# Editing a minibinder against the mRNA interferase MazF

The binder covered a patch of strands and neighbouring loops on MazF from Spirosoma, where a tryptophan and other nonpolar side chains lay among lysines, arginines and a glutamate. All structures and outcomes here were computed, and no affinity was measured.

Target sequence: MADYAYAQGDIVWAYYPLTDKIDKHKKRPVLIISNKTSNDLDNDYIVLPITRAIRSEPFSVLIDPASVKGNLPVASEVRCNKPFTVRQSLLLEKIGELATEKVQVASAYMCQSIRVN

Starting binder, a helical design of 92 residues: GEEEEEEELENRFYDAAFELTVQMNALNRLVEKRGGKKSAAVLRAEAEVKRRNEANSKLAIEVAQTRAVKRRILASVEESVRIVKAVIAAVQ

Predicted complex (target, then binder):
């Protein structure tokens, strides 16, 4: 059975620990933000967390069902200043694909969050 | 406490949403295998997806209502603290 490969712009369920409860692995949606060259290196993906809590904070991208090819059930936000690495084996089920213009905004916000000032 | 109760409701929402994704993906694979025909199995899968989507929507509403109550309480406390600080500063 061939391993499934995810692509930049995919919205995928992932296991990852909560900050204050390391011994619990919660299933949460993430946006794959790393590109193919990066993803092909070692089957690790750089992802951005997605939450249904709409707070309109800096470095957040609003996504709604219309901006996702797939089955995003409710409007959500991508937290672009909180990237982390997820091994492919911890990516579970693909939800869908985020519209390219939204992926570009998310990438820009992530880069802005780490600019040296 | 209320924080633990909100977290439990949110986890229930995400667990239900994950299962909904699994069932929707399974339905899509079944429909593709059948060339789009609506067999009895497809109709059962569609009904299950609809049921789960409705349940998940109800959980989403419950979480939003809980968060809205918490935000109103926090805002009231923050305003009270701001007023107390202003009074203290004015009398010094």
């Amino acid at each position: 059975m061939a391993d499934y490969a995810y692509a930049q712009g995919d919205i995928v369920w992932a296991y990852y620990p909560l900050t204050d409860k390391i011994d619990k692995h919660k299933k949460r949606p993430v946006l794959i933000i790393s590109n193919k060259t990066s993803n092909d290196l070692d089957n690790d993906y750089i992802v951005l967390p997605i939450t249904r809590a709409i707070r309109s904070e800096p470095f957040s991208v609003l996504i709604d069902p219309a901006s996702v090819k797939g089955n995003l059930p409710v409007a959500s936000e991508v937290r672009c200043n909180k990237p982390f690495t997820v091994r492919q084996s911890l990516l579970l089920e693909k939800i869908g694909e985020l519209a390219t213009e939204k992926v570009q905004v998310a990438s820009a916000y992530m880069c802005q969050s780490i600019r040296v000032n | 406490g209320e924080e633990e109760e909100e977290e439990e409701l949110e986890n229930r929402f995400y667990d239900a949403a994950f299962e909904l994704t699994v069932q929707m993906n399974a339905l899509n694979r079944l429909v593709e295998k059948r060339g789009g025909k609506k067999s009895a199995a497809v109709l059962r899968a569609e009904a299950e997806v609809k049921r789960r989507n409705e349940a998940n929507s109800k959980l989403a509403i419950e979480v939003a209502q809980t968060r809205a109550v918490k935000r109103r309480i926090l805002a009231s406390v923050e305003e009270s603290v701001r007023i107390v600080k202003a009074v203290i500063a004015a009398v010094q």

Each candidate was made from the best design so far, the incumbent, and compared with it.

## 1. Candidate Y14I

Y14, in the binder's first helix, rested against target W13, R28, P29 and R52. Carrying Y14I, the binder formed a weaker predicted interaction than the incumbent did. No reliable bound arrangement emerged, so new contacts could not be read. A short, branched isoleucine plausibly could not span the surface that the tyrosine ring had covered. The edit was dropped.

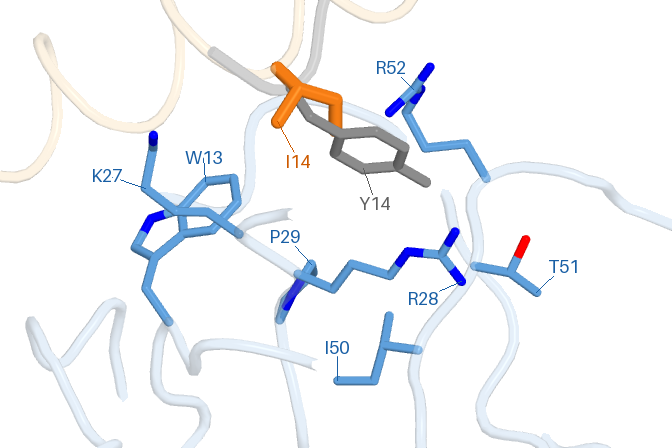
Y14I near target W13, R28, P29 and R52, with the old side chain gray, the new one orange and target residues blue. Each close-up shows one of several predicted models, with close polar atoms joined by dashes; a bond that most other predictions lack is treated as absent in the text.

## 2. Candidate V63Y

Binder V63, in helix 2, touched target R52. V63Y probably made no difference to predicted binding. Tyrosine met the same arginine, and binder R67 no longer sat near that like charge. The larger ring found no new partner, which may explain the tie, and the incumbent stayed.

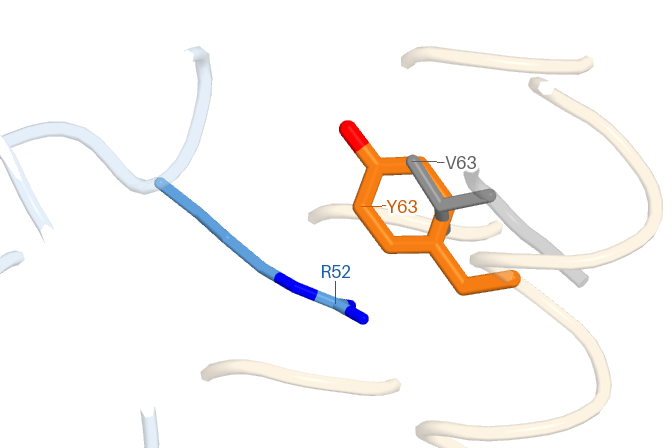
V63Y beside target R52.

## 3. Candidate E7W/F13W/A17W

In helix 1, binder E7 formed a salt bridge with target K21, while F13 touched target R52 and A17 touched target W13. The change to three tryptophans left the modelled hold neither tighter nor looser.

Binder W7 only grazed target K26, and the tryptophan at position 13 met target R52 and V74. Binder W17 reached target W13, P29, L72, P73 and I95 and hydrogen-bonded to the N71 backbone. However, the salt bridges from binder E7 and D15 vanished, as did a backbone hydrogen bond from A60. Gains and losses may have cancelled, and none of the edits was kept.

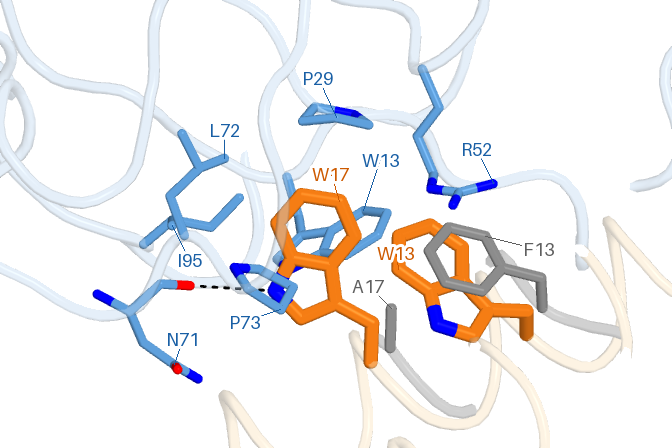
A17W and F13W among target W13, P29, R52, N71, L72, P73 and I95.

## 4. Candidate N53F

Binder N53, in helix 2, had no lasting contact with the target. The predicted affinity of the N53F variant came out even with the incumbent's. Phenylalanine found no steady partner either, so its ring apparently had nothing to contribute. Asparagine stayed.

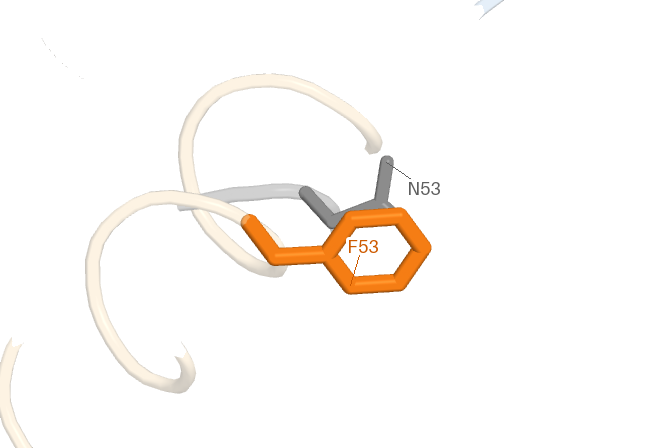
N53F, with no target residue near enough to draw.

## 5. Candidate Y14N/M24F/R67P

Binder Y14 lay on target W13, R28, P29 and R52, and M24, further along helix 1, touched target N71. Binder R67, in helix 3, sat near the like charge of target R52. With Y14N/M24F/R67P, the prediction was that the binder might well bind less avidly.

The complex could not be placed with confidence. Losing the tyrosine ring was a plausible cause, as with Y14I, but proline can also disrupt a helix, and the effects could not be separated. All three edits were discarded.

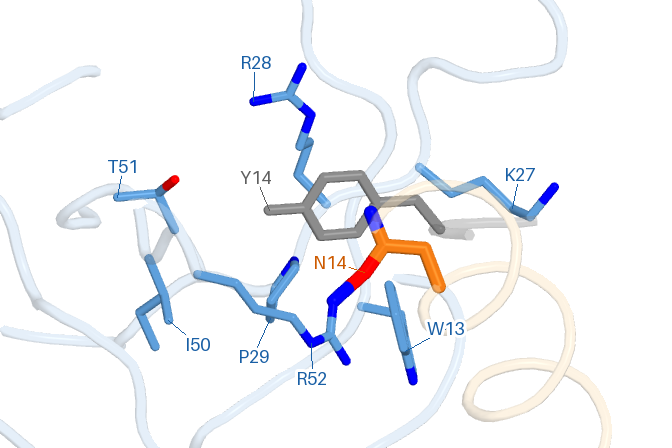
Y14N near target W13, R28, P29 and R52.

## 6. Candidate Y14R/A17T/F18Y

Binder Y14, A17 and F18 all touched target W13 from helix 1, with F18 also reaching target K27, L92 and E93. The binder with Y14R/A17T/F18Y was expected to bind far less avidly than the incumbent. No trustworthy pose remained. An arginine near target R28 and R52 may have been repelled, though either accompanying edit could have contributed. The incumbent stood.

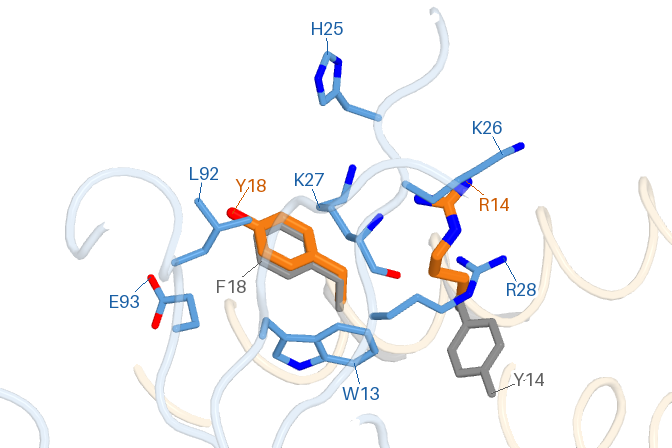
Y14R and F18Y, laid onto the earlier design's pose, near target W13, K27, R28, L92 and E93.

## 7. Candidate V22K/M24L/Q65N

In helix 1, binder V22 touched target E93 and M24 touched target N71, while Q65, in a binder loop, had no steady partner. Carrying V22K/M24L/Q65N, the binder formed a far stronger predicted interaction, and this candidate became the incumbent.

K22 and L24 kept the same partners, and N65 remained unengaged. Elsewhere, binder E10 gained a salt bridge to target R52, and binder F13 and N53 reached target V74 and P73, respectively. The E7 and D15 salt bridges and the A60 hydrogen bond disappeared. Lysine may have suited the acidic E93, although no salt bridge appeared there. The local contacts did not explain so large a gain, and no single edit could be credited.

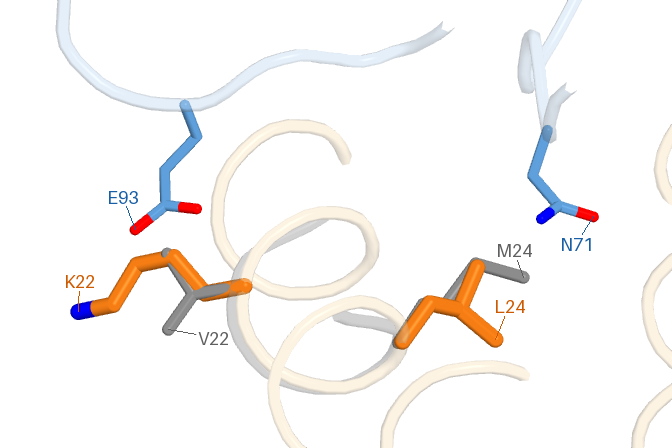
V22K and M24L beside target E93 and N71.

## 8. Candidate K70L

Binder K70, in helix 3, only brushed target R52. K70L probably improved binding, according to the prediction, and was carried forward. Leucine settled against R52, as did binder Y14, while binder T21 met target E93 and K50 hydrogen-bonded to the target's G70 backbone. The edit likely removed charge repulsion while offering a nonpolar surface to the arginine's hydrocarbon stem.

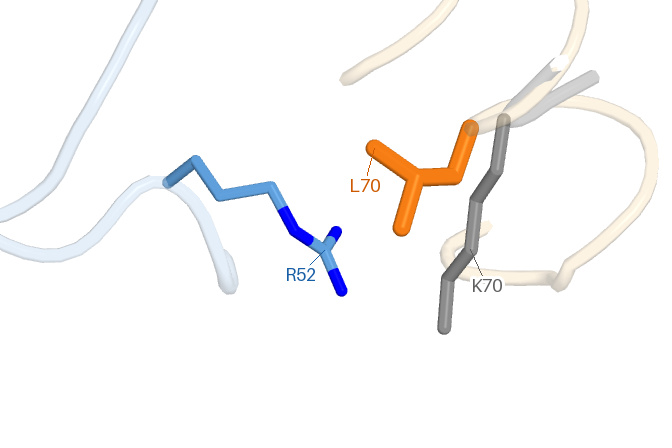
K70L beside target R52.

## 9. Candidate N53L

In the current incumbent, binder N53 touched target P65, L72 and P73 and hydrogen-bonded to N71. The change to leucine made the computed hold far looser.

Leucine made no steady contact, and the binder shifted. Despite some new contacts elsewhere, binder K50 and N56 lost their hydrogen bonds to the target backbone. The asparagine's amide had probably helped to seat helix 2 against this loop. N53F had been tolerated before that position was engaged, a reminder that tolerance depends on the surrounding design. N53L was rejected.

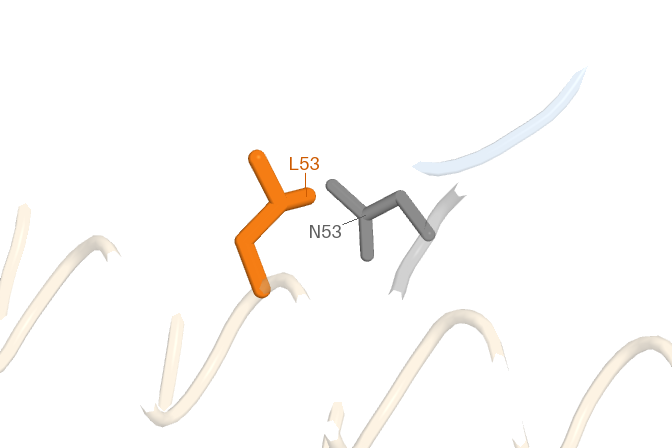
N53L, with the old binder laid onto the new pose and no target residue near enough to draw.

## 10. Candidate T21W

Binder T21, in helix 1, hydrogen-bonded to target W13 and lay against W13, E93 and I95. The predicted affinity of the T21W variant came out behind the incumbent's. Tryptophan kept those neighbours but hydrogen-bonded to the target's K94 backbone instead. Binder Y14 lost target W13, and F18 lost target L92 and E93, suggesting that the added bulk crowded the nearby rings. Threonine was retained.

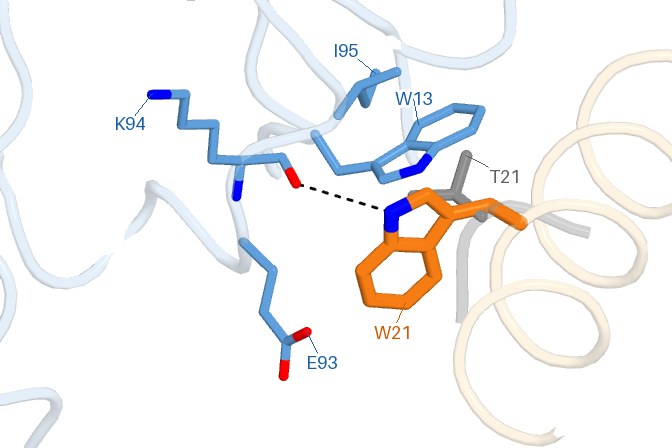
T21W among target W13, E93, K94 and I95.

## 11. Candidate E10D

Binder E10, in helix 1, lay against target R52 and formed a salt bridge with it. With E10D, the modelled binder might well bind just as before. The shorter aspartate lost the packing but kept the bridge, and binder E6 also paired with R52. Charge seemed to matter more than length, and the incumbent stayed.

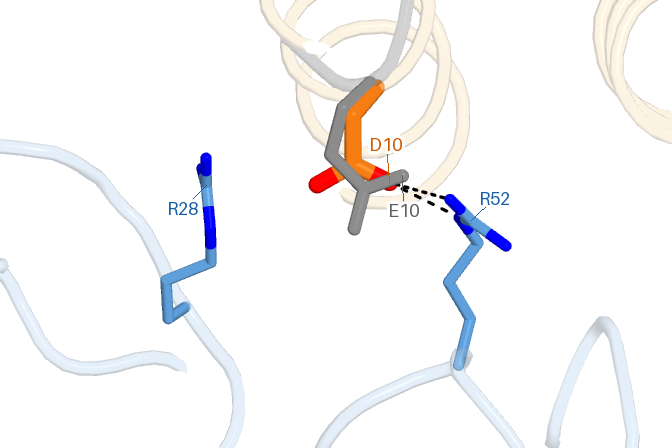
E10D near target R28 and R52.

## 12. Candidate N11D/F13Y/S57M

In helix 1, binder N11 hydrogen-bonded to target R28, and F13 touched target R52 and V74. In helix 2, S57 touched target P65 and A75 and hydrogen-bonded to the latter's backbone. The binder with N11D/F13Y/S57M was expected to bind far less avidly than the incumbent.

Yet D11 formed salt bridges with target K26 and R28, Y13 added target P73, and M57 spread onto target D64, L72 and V74. Hydrogen bonds from binder S57 and K50 were lost, along with some packing by N53 and N56. Methionine may have disturbed the seating of helix 2, but it was never tested alone. The set was dropped.

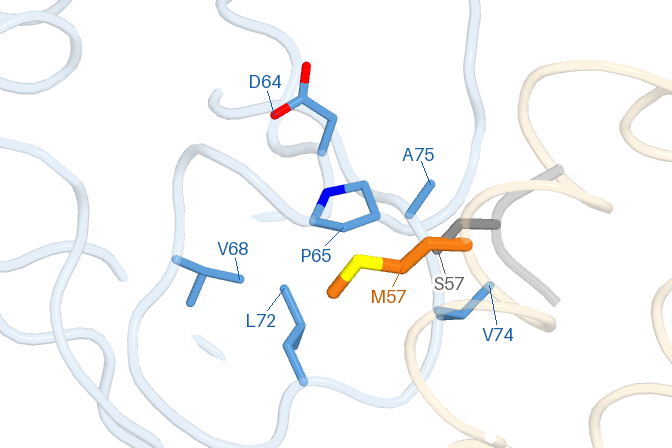
S57M among target D64, P65, L72, V74 and A75.

## 13. Candidate F13I

Binder F13 rested on target R52 and V74. Carrying F13I, the binder formed a predicted interaction that matched the incumbent's. Isoleucine kept only R52. Binder A17 and L20 gained target P73, while N56 lost its hydrogen bond there and L70 lost target R52. These exchanges may have balanced, and phenylalanine stayed.

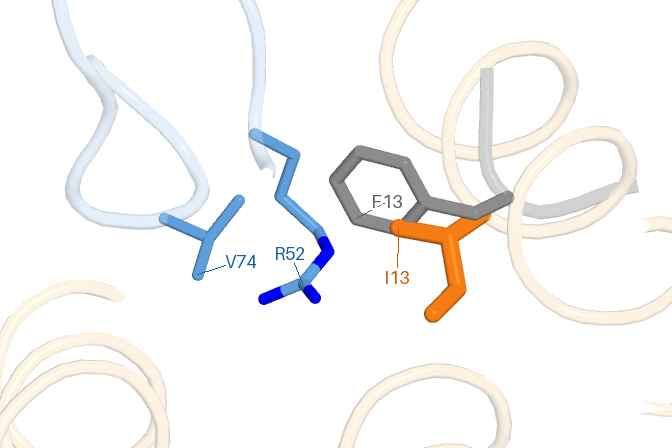
F13I beside target R52 and V74.

## 14. Candidate N25H

Binder N25, in helix 1, hydrogen-bonded to target E93 and the K94 backbone. N25H probably left computed binding unchanged. Histidine preserved those bonds and added packing on both residues, while binder T21 lost target E93. Either polar side chain seemed able to fill the role, and the edit was not adopted.

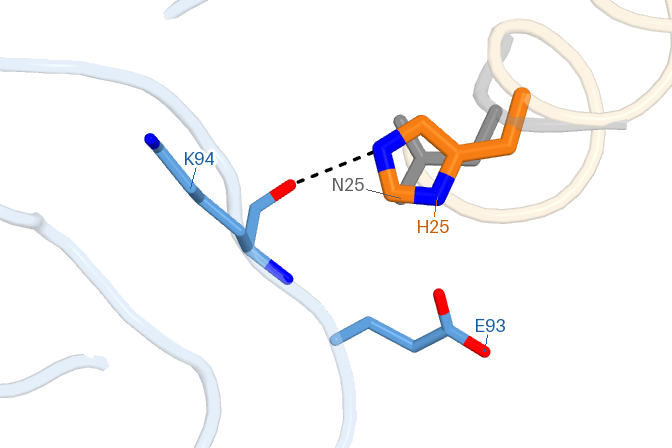
N25H beside target E93 and K94.

## 15. Candidate N11Q/Y14W/A17D

Binder N11 hydrogen-bonded to target R28, and A17 touched target W13. Binder Y14 covered target W13, R28, P29 and R52 and hydrogen-bonded to the R52 backbone. The combined change loosened the predicted hold.

Q11 only skimmed target K26 and R28. W14 kept the tyrosine's neighbours and added target T51 but lacked the backbone bond, and D17 placed a charge against the largely nonpolar target W13 and P73. Binder K50 and N53 also lost hydrogen bonds. Any of these could have contributed, and the incumbent remained.

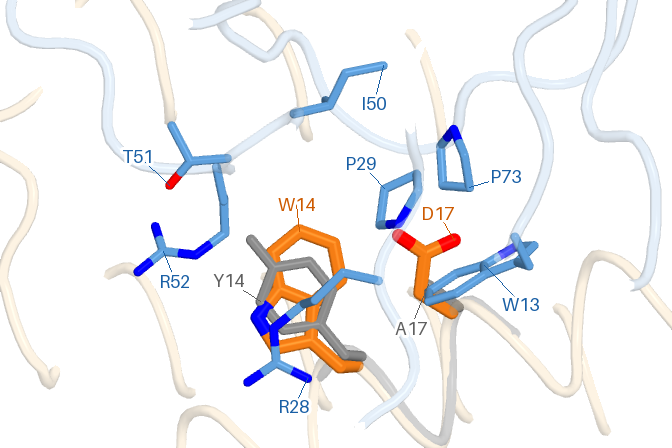
Y14W and A17D among target W13, R28, P29, T51, R52 and P73.

## 16. Candidate E7K

Binder E7 no longer had a steady partner on the target. The predicted affinity of the E7K variant came out even with the incumbent's. Lysine was equally unengaged, which probably explained why reversing the charge mattered so little. The edit was not kept.

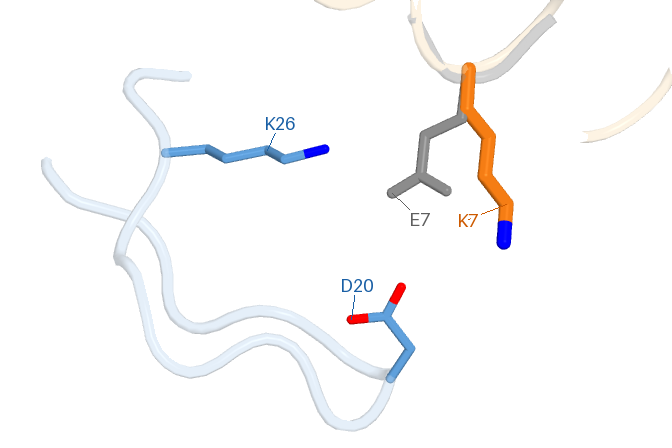
E7K with target D20 and K26.

## What the predictions favored

The best design carried V22K/M24L/Q65N/K70L. It had a confidently modelled interface and was predicted to bind far better than the starting design.

Final sequence: GEEEEEEELENRFYDAAFELTKQLNALNRLVEKRGGKKSAAVLRAEAEVKRRNEANSKLAIEVANTRAVLRRILASVEESVRIVKAVIAAVQ

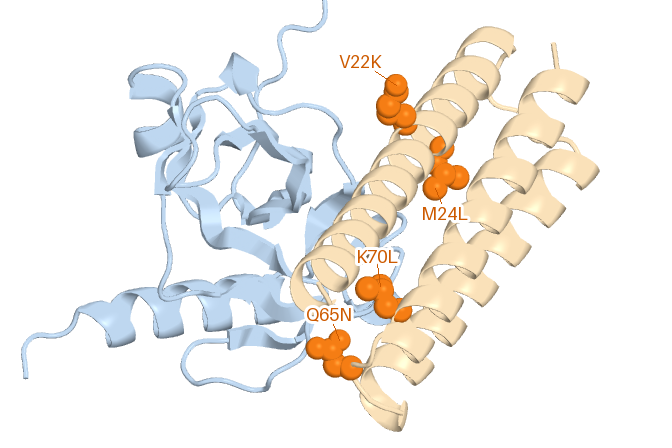
The final complex, with the target pale blue, the binder pale orange and the V22K/M24L/Q65N/K70L side chains as orange spheres.

The predictions favored a first helix that surrounded target W13 with aromatic Y14 and F18 and a small, hydrogen-bonding T21. Polar residues at binder positions 11 and 25 flanked this core, meeting target R28 and E93. Target R52 was suited by an acid at binder position 10, a hydrophobic residue at 13 and leucine rather than lysine at 70. In helix 2, the compact polar residues N53, N56 and S57 hydrogen-bonded along the target loop from N71 to A75. Binder K22, L24 and N65 were supported only as a set.

The predictions argued against replacing Y14, putting a bulky ring at 21 or making an engaged N53 nonpolar. Less certainly, they disfavored an acid at 17 and a long side chain at 57. Larger side chains often touched more of the target, but brought no predicted gain where existing hydrogen bonds or packing were lost.